Side-chain substitutions in a minibinder against Salmolysin

The target was Salmolysin, from Bacillota: MNDEKEMSIVNIMNQIMHMEMNCASQSLKQYELKPWQAAMFFSLHQNSGMSQRELAKKMKLTPPTITSGIKKMEKQGLIERRPDEQDQRIMRLYLTEKAENCLEQVWGVINKMEEMLVSGFSIEEKILLRRFLLQMLDNLKQHTERTTDQKNN

The starting binder had 70 residues: GREERRRELEAQLEQAFSLFGAAMNASDERGELEDDDDDYEDDPIARSLWYAIFVAIRWILSLLRDLAAL

Predicted starting complex, target first:
């Protein structure tokens, strides 16, 4: 406990995450976007013209939740619904031009945040930081694999 | 290889969407997907659900960026 004035690694990681959330939310406020809407943007950008059911399955959302999300984004002018050309009972979802412009700004915010996190680091420090983070991940993967092997044996 | 890396990233993306969906579905059941962000600041459960959503989104976006770079 000689380092009682020093935050634990876990507390530092949590503080970083909280500050990232606040910065991202504030940066996205000027576009009237919530962070969860960004996930819908990227899913529809990746696969334009998905049905509501296909999007819900990809995002693991229940029918009420995807319906609420789509209605909100449609009201904001971010999504258009169009009937499928072959079966007009199916509504296909498309990003509007407004949403495509917002997507570029969202990527810009994410990139700027990554640059800020390592601002002032030397190249050697960035290499070491990456190595340390990957080691932490590997430690958890090895623990998970050991537990799984014990259950299967 | 490039195909094995793609498969690994897609598996992680599936896990990240599972986290996202669980948090989003729980938030919707509590009526917390309203436009007013102030509500989650006053409720520890709502705050935790929004934190989980942010973690999932951050993870999803990083995976999509890595997939695009292949």

Every structure and binding effect described here was predicted by computer, not measured. The site was largely helical. Binder helix 1 lay against target W36, A39 and the stretch from K58 to T65, the connecting loop reached target K72, and helix 2 ran across target E20, M21, F42 and W107. All substitutions were in the binder, and each trial was built on and compared with the best design so far.

Trial 1 made E14->W in helix 1, where the glutamate formed a salt bridge with target K60. The substitution was predicted to be tolerated, and was not kept. Tryptophan rested against the same lysine, perhaps compensating for the lost charge pair.

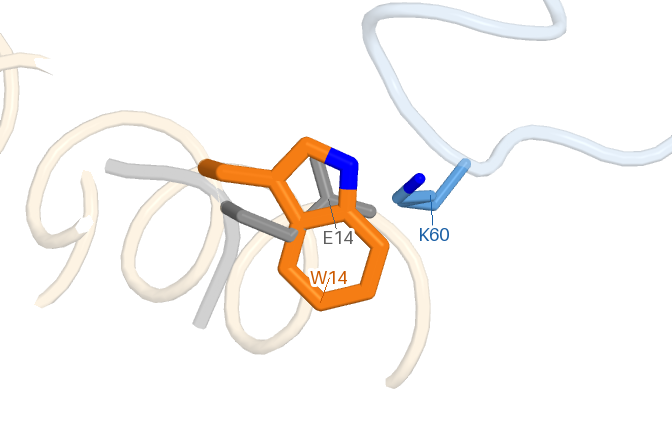
E14->W beside target K60, with the old side chain gray, the new one orange and target residues blue. In every panel, a dashed line is a polar contact in that particular model; only those that persist from model to model count as bonds in the text.

Trial 2 made L61->D in helix 2, replacing a leucine that touched target F42 and I110. The modelled interaction got stronger, and D61 was carried forward. Aspartate still met F42 and hydrogen-bonded to target W107, suggesting that this spot suited a polar group despite its hydrophobic neighbours.

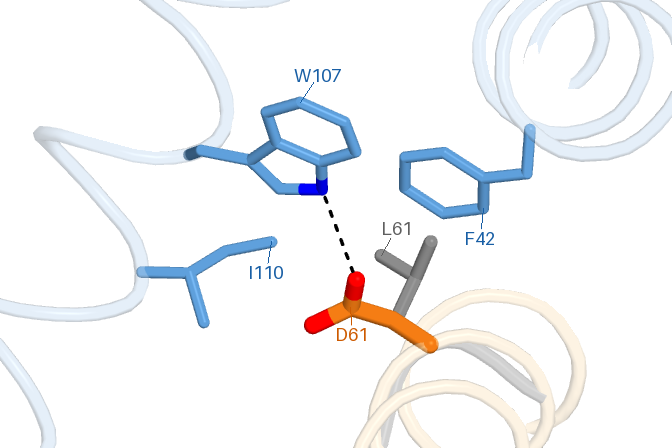
L61->D with target F42, W107 and I110.

Trial 3 combined G21->W in helix 1 with R65->Y in helix 2. The glycine grazed target M59, K60 and L61, while the arginine hydrogen-bonded to target N111. The pair was predicted to be severely damaging and was dropped. The binder could no longer be placed reliably. Tryptophan may not have fitted where glycine sat, but neither substitution was tested alone.

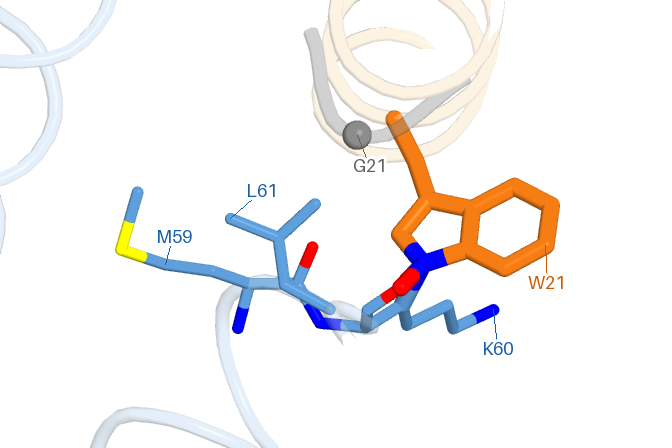
G21->W with target M59, K60 and L61.

Trial 4 paired E41->D in the loop with R47->Q in helix 2. The glutamate formed a salt bridge with target K29, and the arginine just brushed target M21. Predicted binding was essentially unchanged, so neither was kept. Neither new residue held a lasting target contact, which suggested that the old contacts were dispensable.

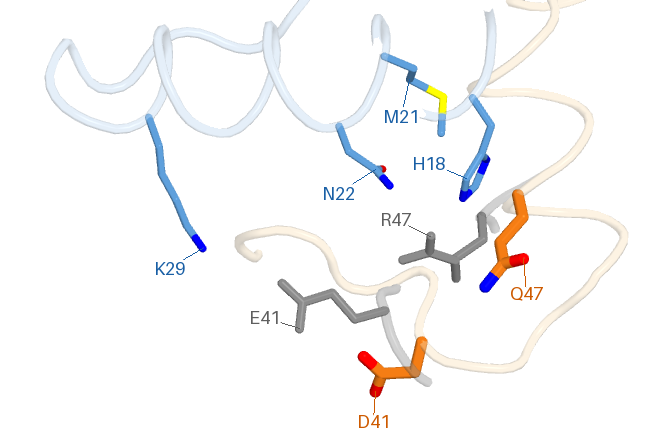
E41->D and R47->Q with target H18, M21, N22 and K29.

Trial 5 made N25->R in helix 1. The asparagine hydrogen-bonded to target T65 and the backbone of target K60 and T62, while lying against target L61 and T62. The modelled interaction got much weaker, and N25 stayed. Arginine only leaned on T62, probably being too long to reproduce those hydrogen bonds. Binder D61 also lost its contacts with target F42 and W107.

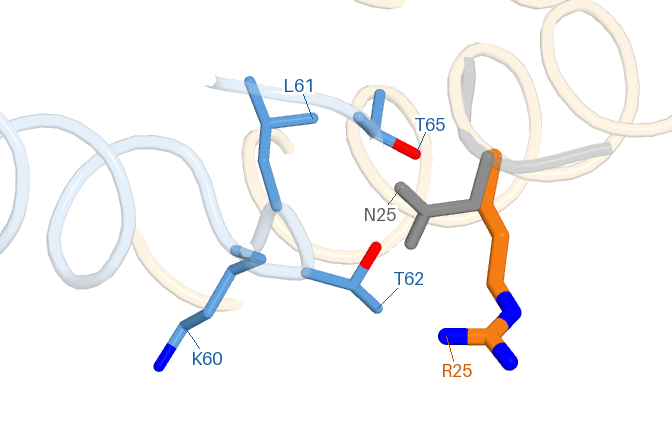
N25->R with target K60, L61, T62 and T65.

Trial 6 made D61->R, replacing the aspartate that touched target F42 and hydrogen-bonded to target W107. This charge reversal was predicted to be tolerated, though D61 remained. Arginine lay against target F42, W107 and I110, so its long side chain may have made up for the hydrogen bond. A negative charge did not seem essential here.

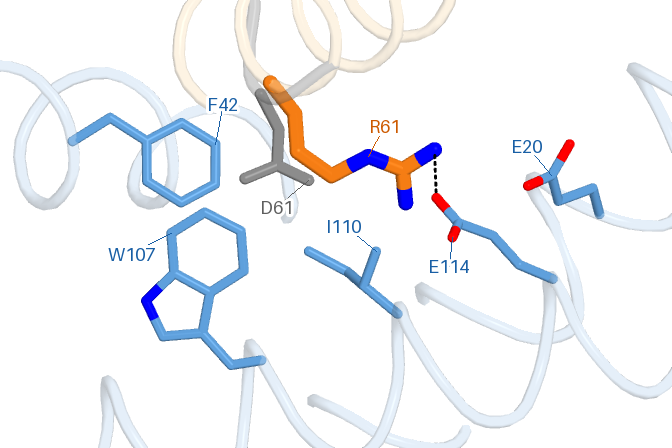
D61->R with target E20, F42, W107, I110 and E114.

Trial 7 made F20->W in helix 1, where phenylalanine nestled among target W36, A39, M59 and L61. This was predicted to impair binding greatly and was discarded. Tryptophan reached target M40 but lost W36, and binder D61 lost its hydrogen bond. The larger ring probably fitted the pocket poorly.

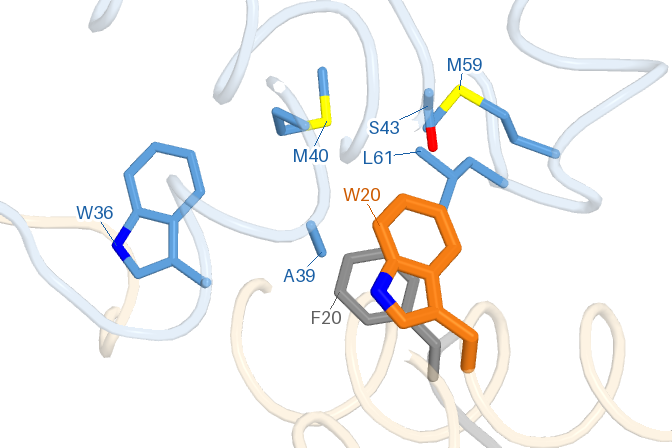
F20->W with target W36, A39, M40, S43, M59 and L61.

Trial 8 combined W50->I and D61->L in helix 2. The tryptophan covered target K34, P35 and W36, and the aspartate engaged target F42 and W107. Together they were predicted to be damaging, and neither was kept. Isoleucine only skimmed target M21, while leucine touched target F42 and I110 without a hydrogen bond. Undoing trial 2 probably accounted for some of the loss, leaving the share of W50->I uncertain.

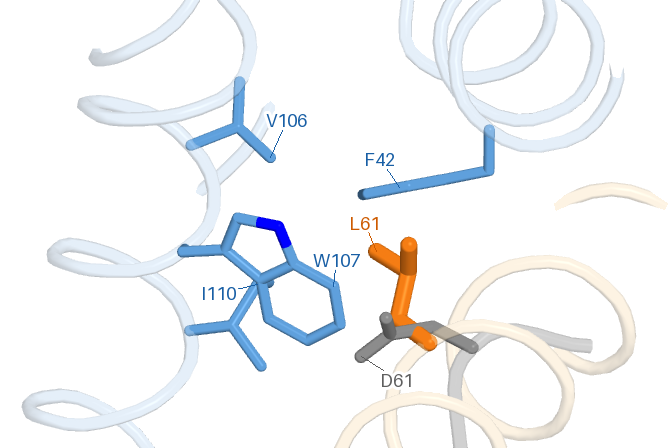
D61->L with target F42, V106, W107 and I110.

Trial 9 paired L33->V in the loop with I57->V in helix 2. The leucine touched target W36, and the isoleucine touched target P35, W36, A38 and F42. The pair was predicted to be advantageous, and both were carried forward. Binder V33 met target W36 and S68, while V57 retained F42. Binder E34 gained a hydrogen bond to target S68, as did the backbone of binder D35 to target K34. The loop may have settled better, but neither valine could be credited alone.

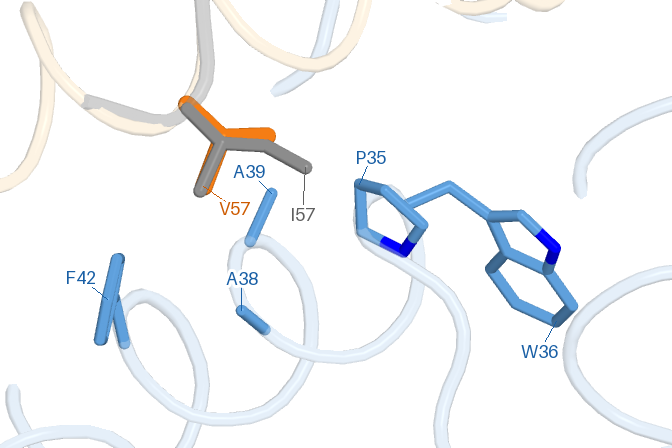
I57->V with target P35, W36, A38, A39 and F42.

Trial 10 made F20->N, changing the ring that sat among target W36, A39, M59 and L61. The substitution was predicted to be highly damaging, so F20 stayed. No dependable bound arrangement emerged. A small polar amide probably could not fill this hydrophobic pocket, and together with trial 7 this pointed to a need for both the right size and a nonpolar surface.

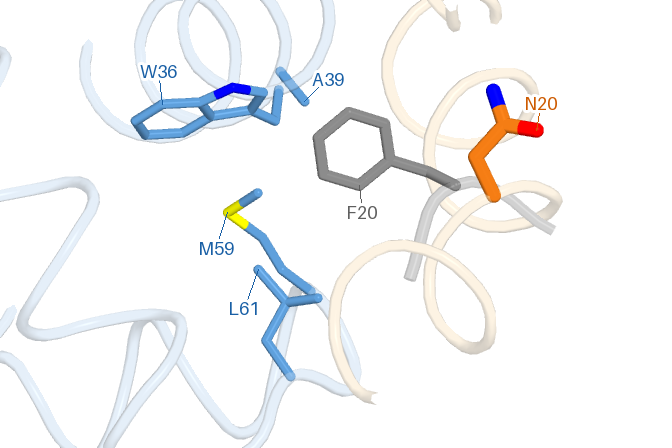
F20->N with target W36, A39, M59 and L61.

Trial 11 made F54->W in helix 2, where phenylalanine contacted target E20, M21 and A24. This was predicted to improve binding, and W54 joined the best design so far. Tryptophan hydrogen-bonded to target E20 and touched target A24, L28, P35, V109 and I110. This pocket apparently had both room for a larger ring and a partner for the indole NH.

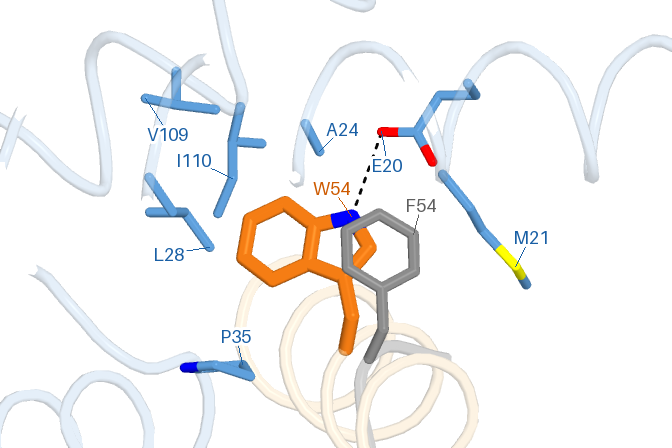
F54->W with target E20, M21, A24, L28, P35, V109 and I110.

Trial 12 made S62->G at a helix 2 position with no persistent target contact. The modelled interaction held steady, and serine was retained. Glycine made no lasting contact either, which was the likely reason.

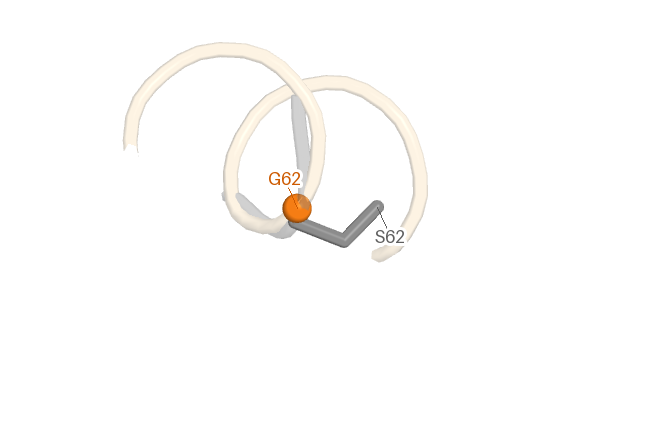
S62->G, with no target residue near enough to draw.

Trial 13 made Y51->L in helix 2. The tyrosine rested on target M21 and hydrogen-bonded to target N22. Leucine was predicted to be tolerated but was not adopted. It preserved only the M21 contact, suggesting that the hydrogen bond added little.

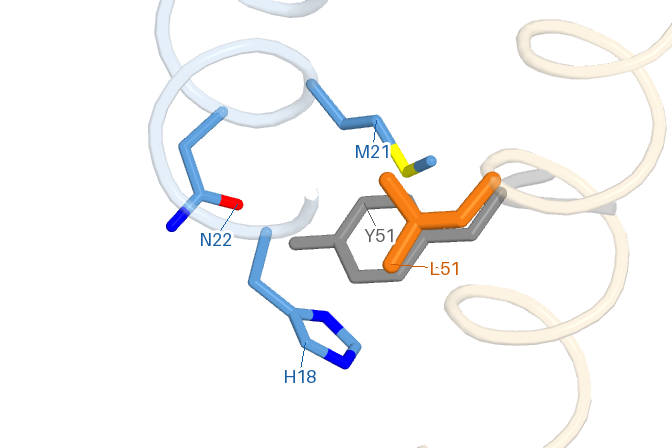
Y51->L with target H18, M21 and N22.

Trial 14 combined D28->N in helix 1 with E34->A in the loop. The aspartate hydrogen-bonded to target T65 and S68, and the glutamate to S68. Predicted binding hardly moved, and neither was kept. Asparagine maintained both hydrogen bonds, while alanine merely grazed target K72, so neither negative charge appeared necessary.

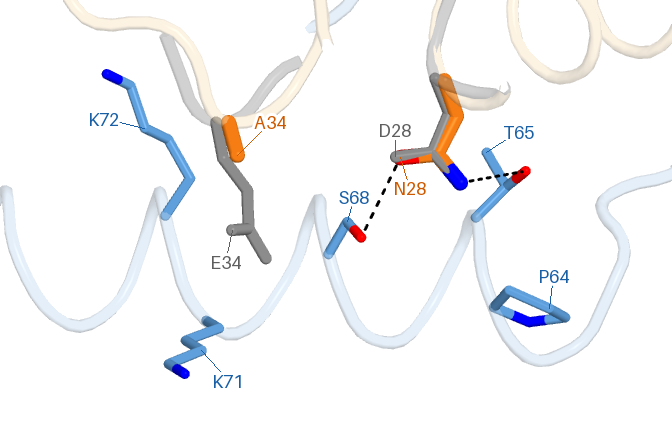
D28->N and E34->A with target P64, T65, S68, K71 and K72.

Trial 15 made E34->T, replacing the loop glutamate that touched and hydrogen-bonded to target S68. The predicted effect was neutral, and E34 stayed. Threonine touched S68 without the hydrogen bond, again implying that this bond mattered little.

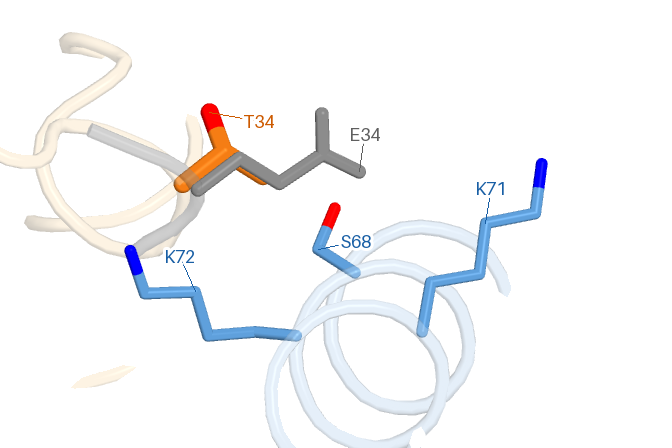
E34->T with target S68, K71 and K72.

Trial 16 paired S18->K and D28->L in helix 1. The serine scarcely reached target K60, and the aspartate hydrogen-bonded to target T65 and S68. The modelled interaction got weaker, and the pair was dropped. Lysine lay against target K60, leucine met target P64 and T65 without hydrogen bonds, and the binder loop lost hydrogen bonds to target K34 and S68 while gaining one to K72. The missing polar contacts, the neighbouring positive charges, or both could have been responsible.

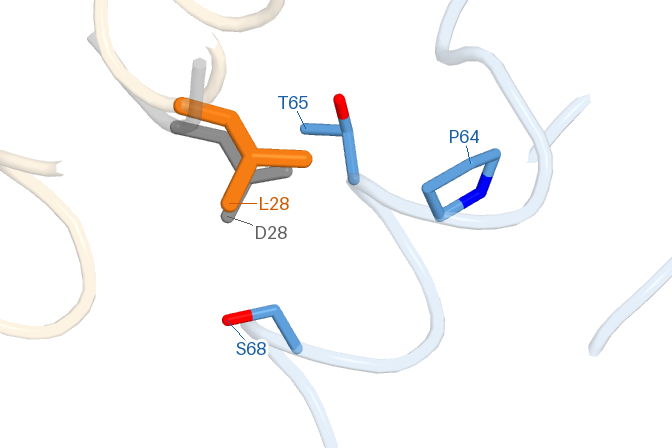
D28->L with target P64, T65 and S68.

The best design overall came from trial 11 and carried L33->V, F54->W, I57->V and L61->D. It was predicted to bind far better than the start, with a confidently modelled interface: GREERRRELEAQLEQAFSLFGAAMNASDERGEVEDDDDDYEDDPIARSLWYAIWVAVRWIDSLLRDLAAL

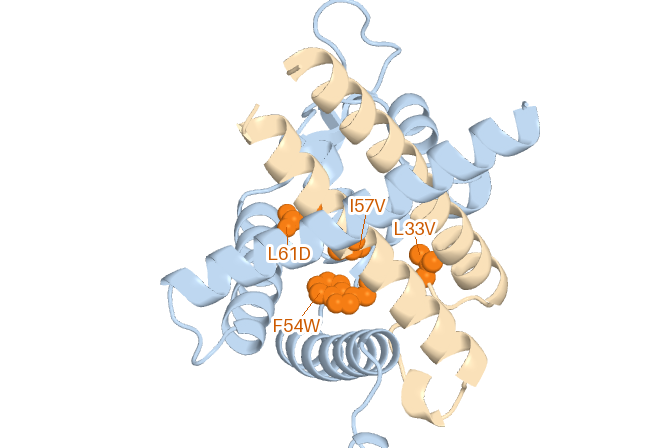
The final complex, with the target pale blue, the binder pale orange and side chains that differ from the start as orange spheres.

For this target, the predictions favored a helix 1 anchored by phenylalanine at binder position 20, in the pocket of target W36, A39, M59 and L61, and by asparagine at 25, bonding to the target backbone at K60 and T62. Binder position 28 appeared to suit a short hydrogen-bonding residue, aspartate or asparagine, though it was only varied alongside other substitutions. On helix 2 they favored tryptophan at 54, joining target E20 to a hydrophobic patch, and aspartate or arginine over leucine at 61. Valines at binder positions 33 and 57 were favored as a pair, while 14, 34, 41, 47, 51 and 62 accepted the replacements tried.

The predictions argued against a larger ring or a small polar residue at binder position 20, and against arginine at 25. They also disfavored the combinations G21->W with R65->Y, W50->I with D61->L, and S18->K with D28->L. Added bulk was favored only where the target seemed to have room: the same phenylalanine-to-tryptophan substitution improved predicted binding at 54 and greatly impaired it at 20.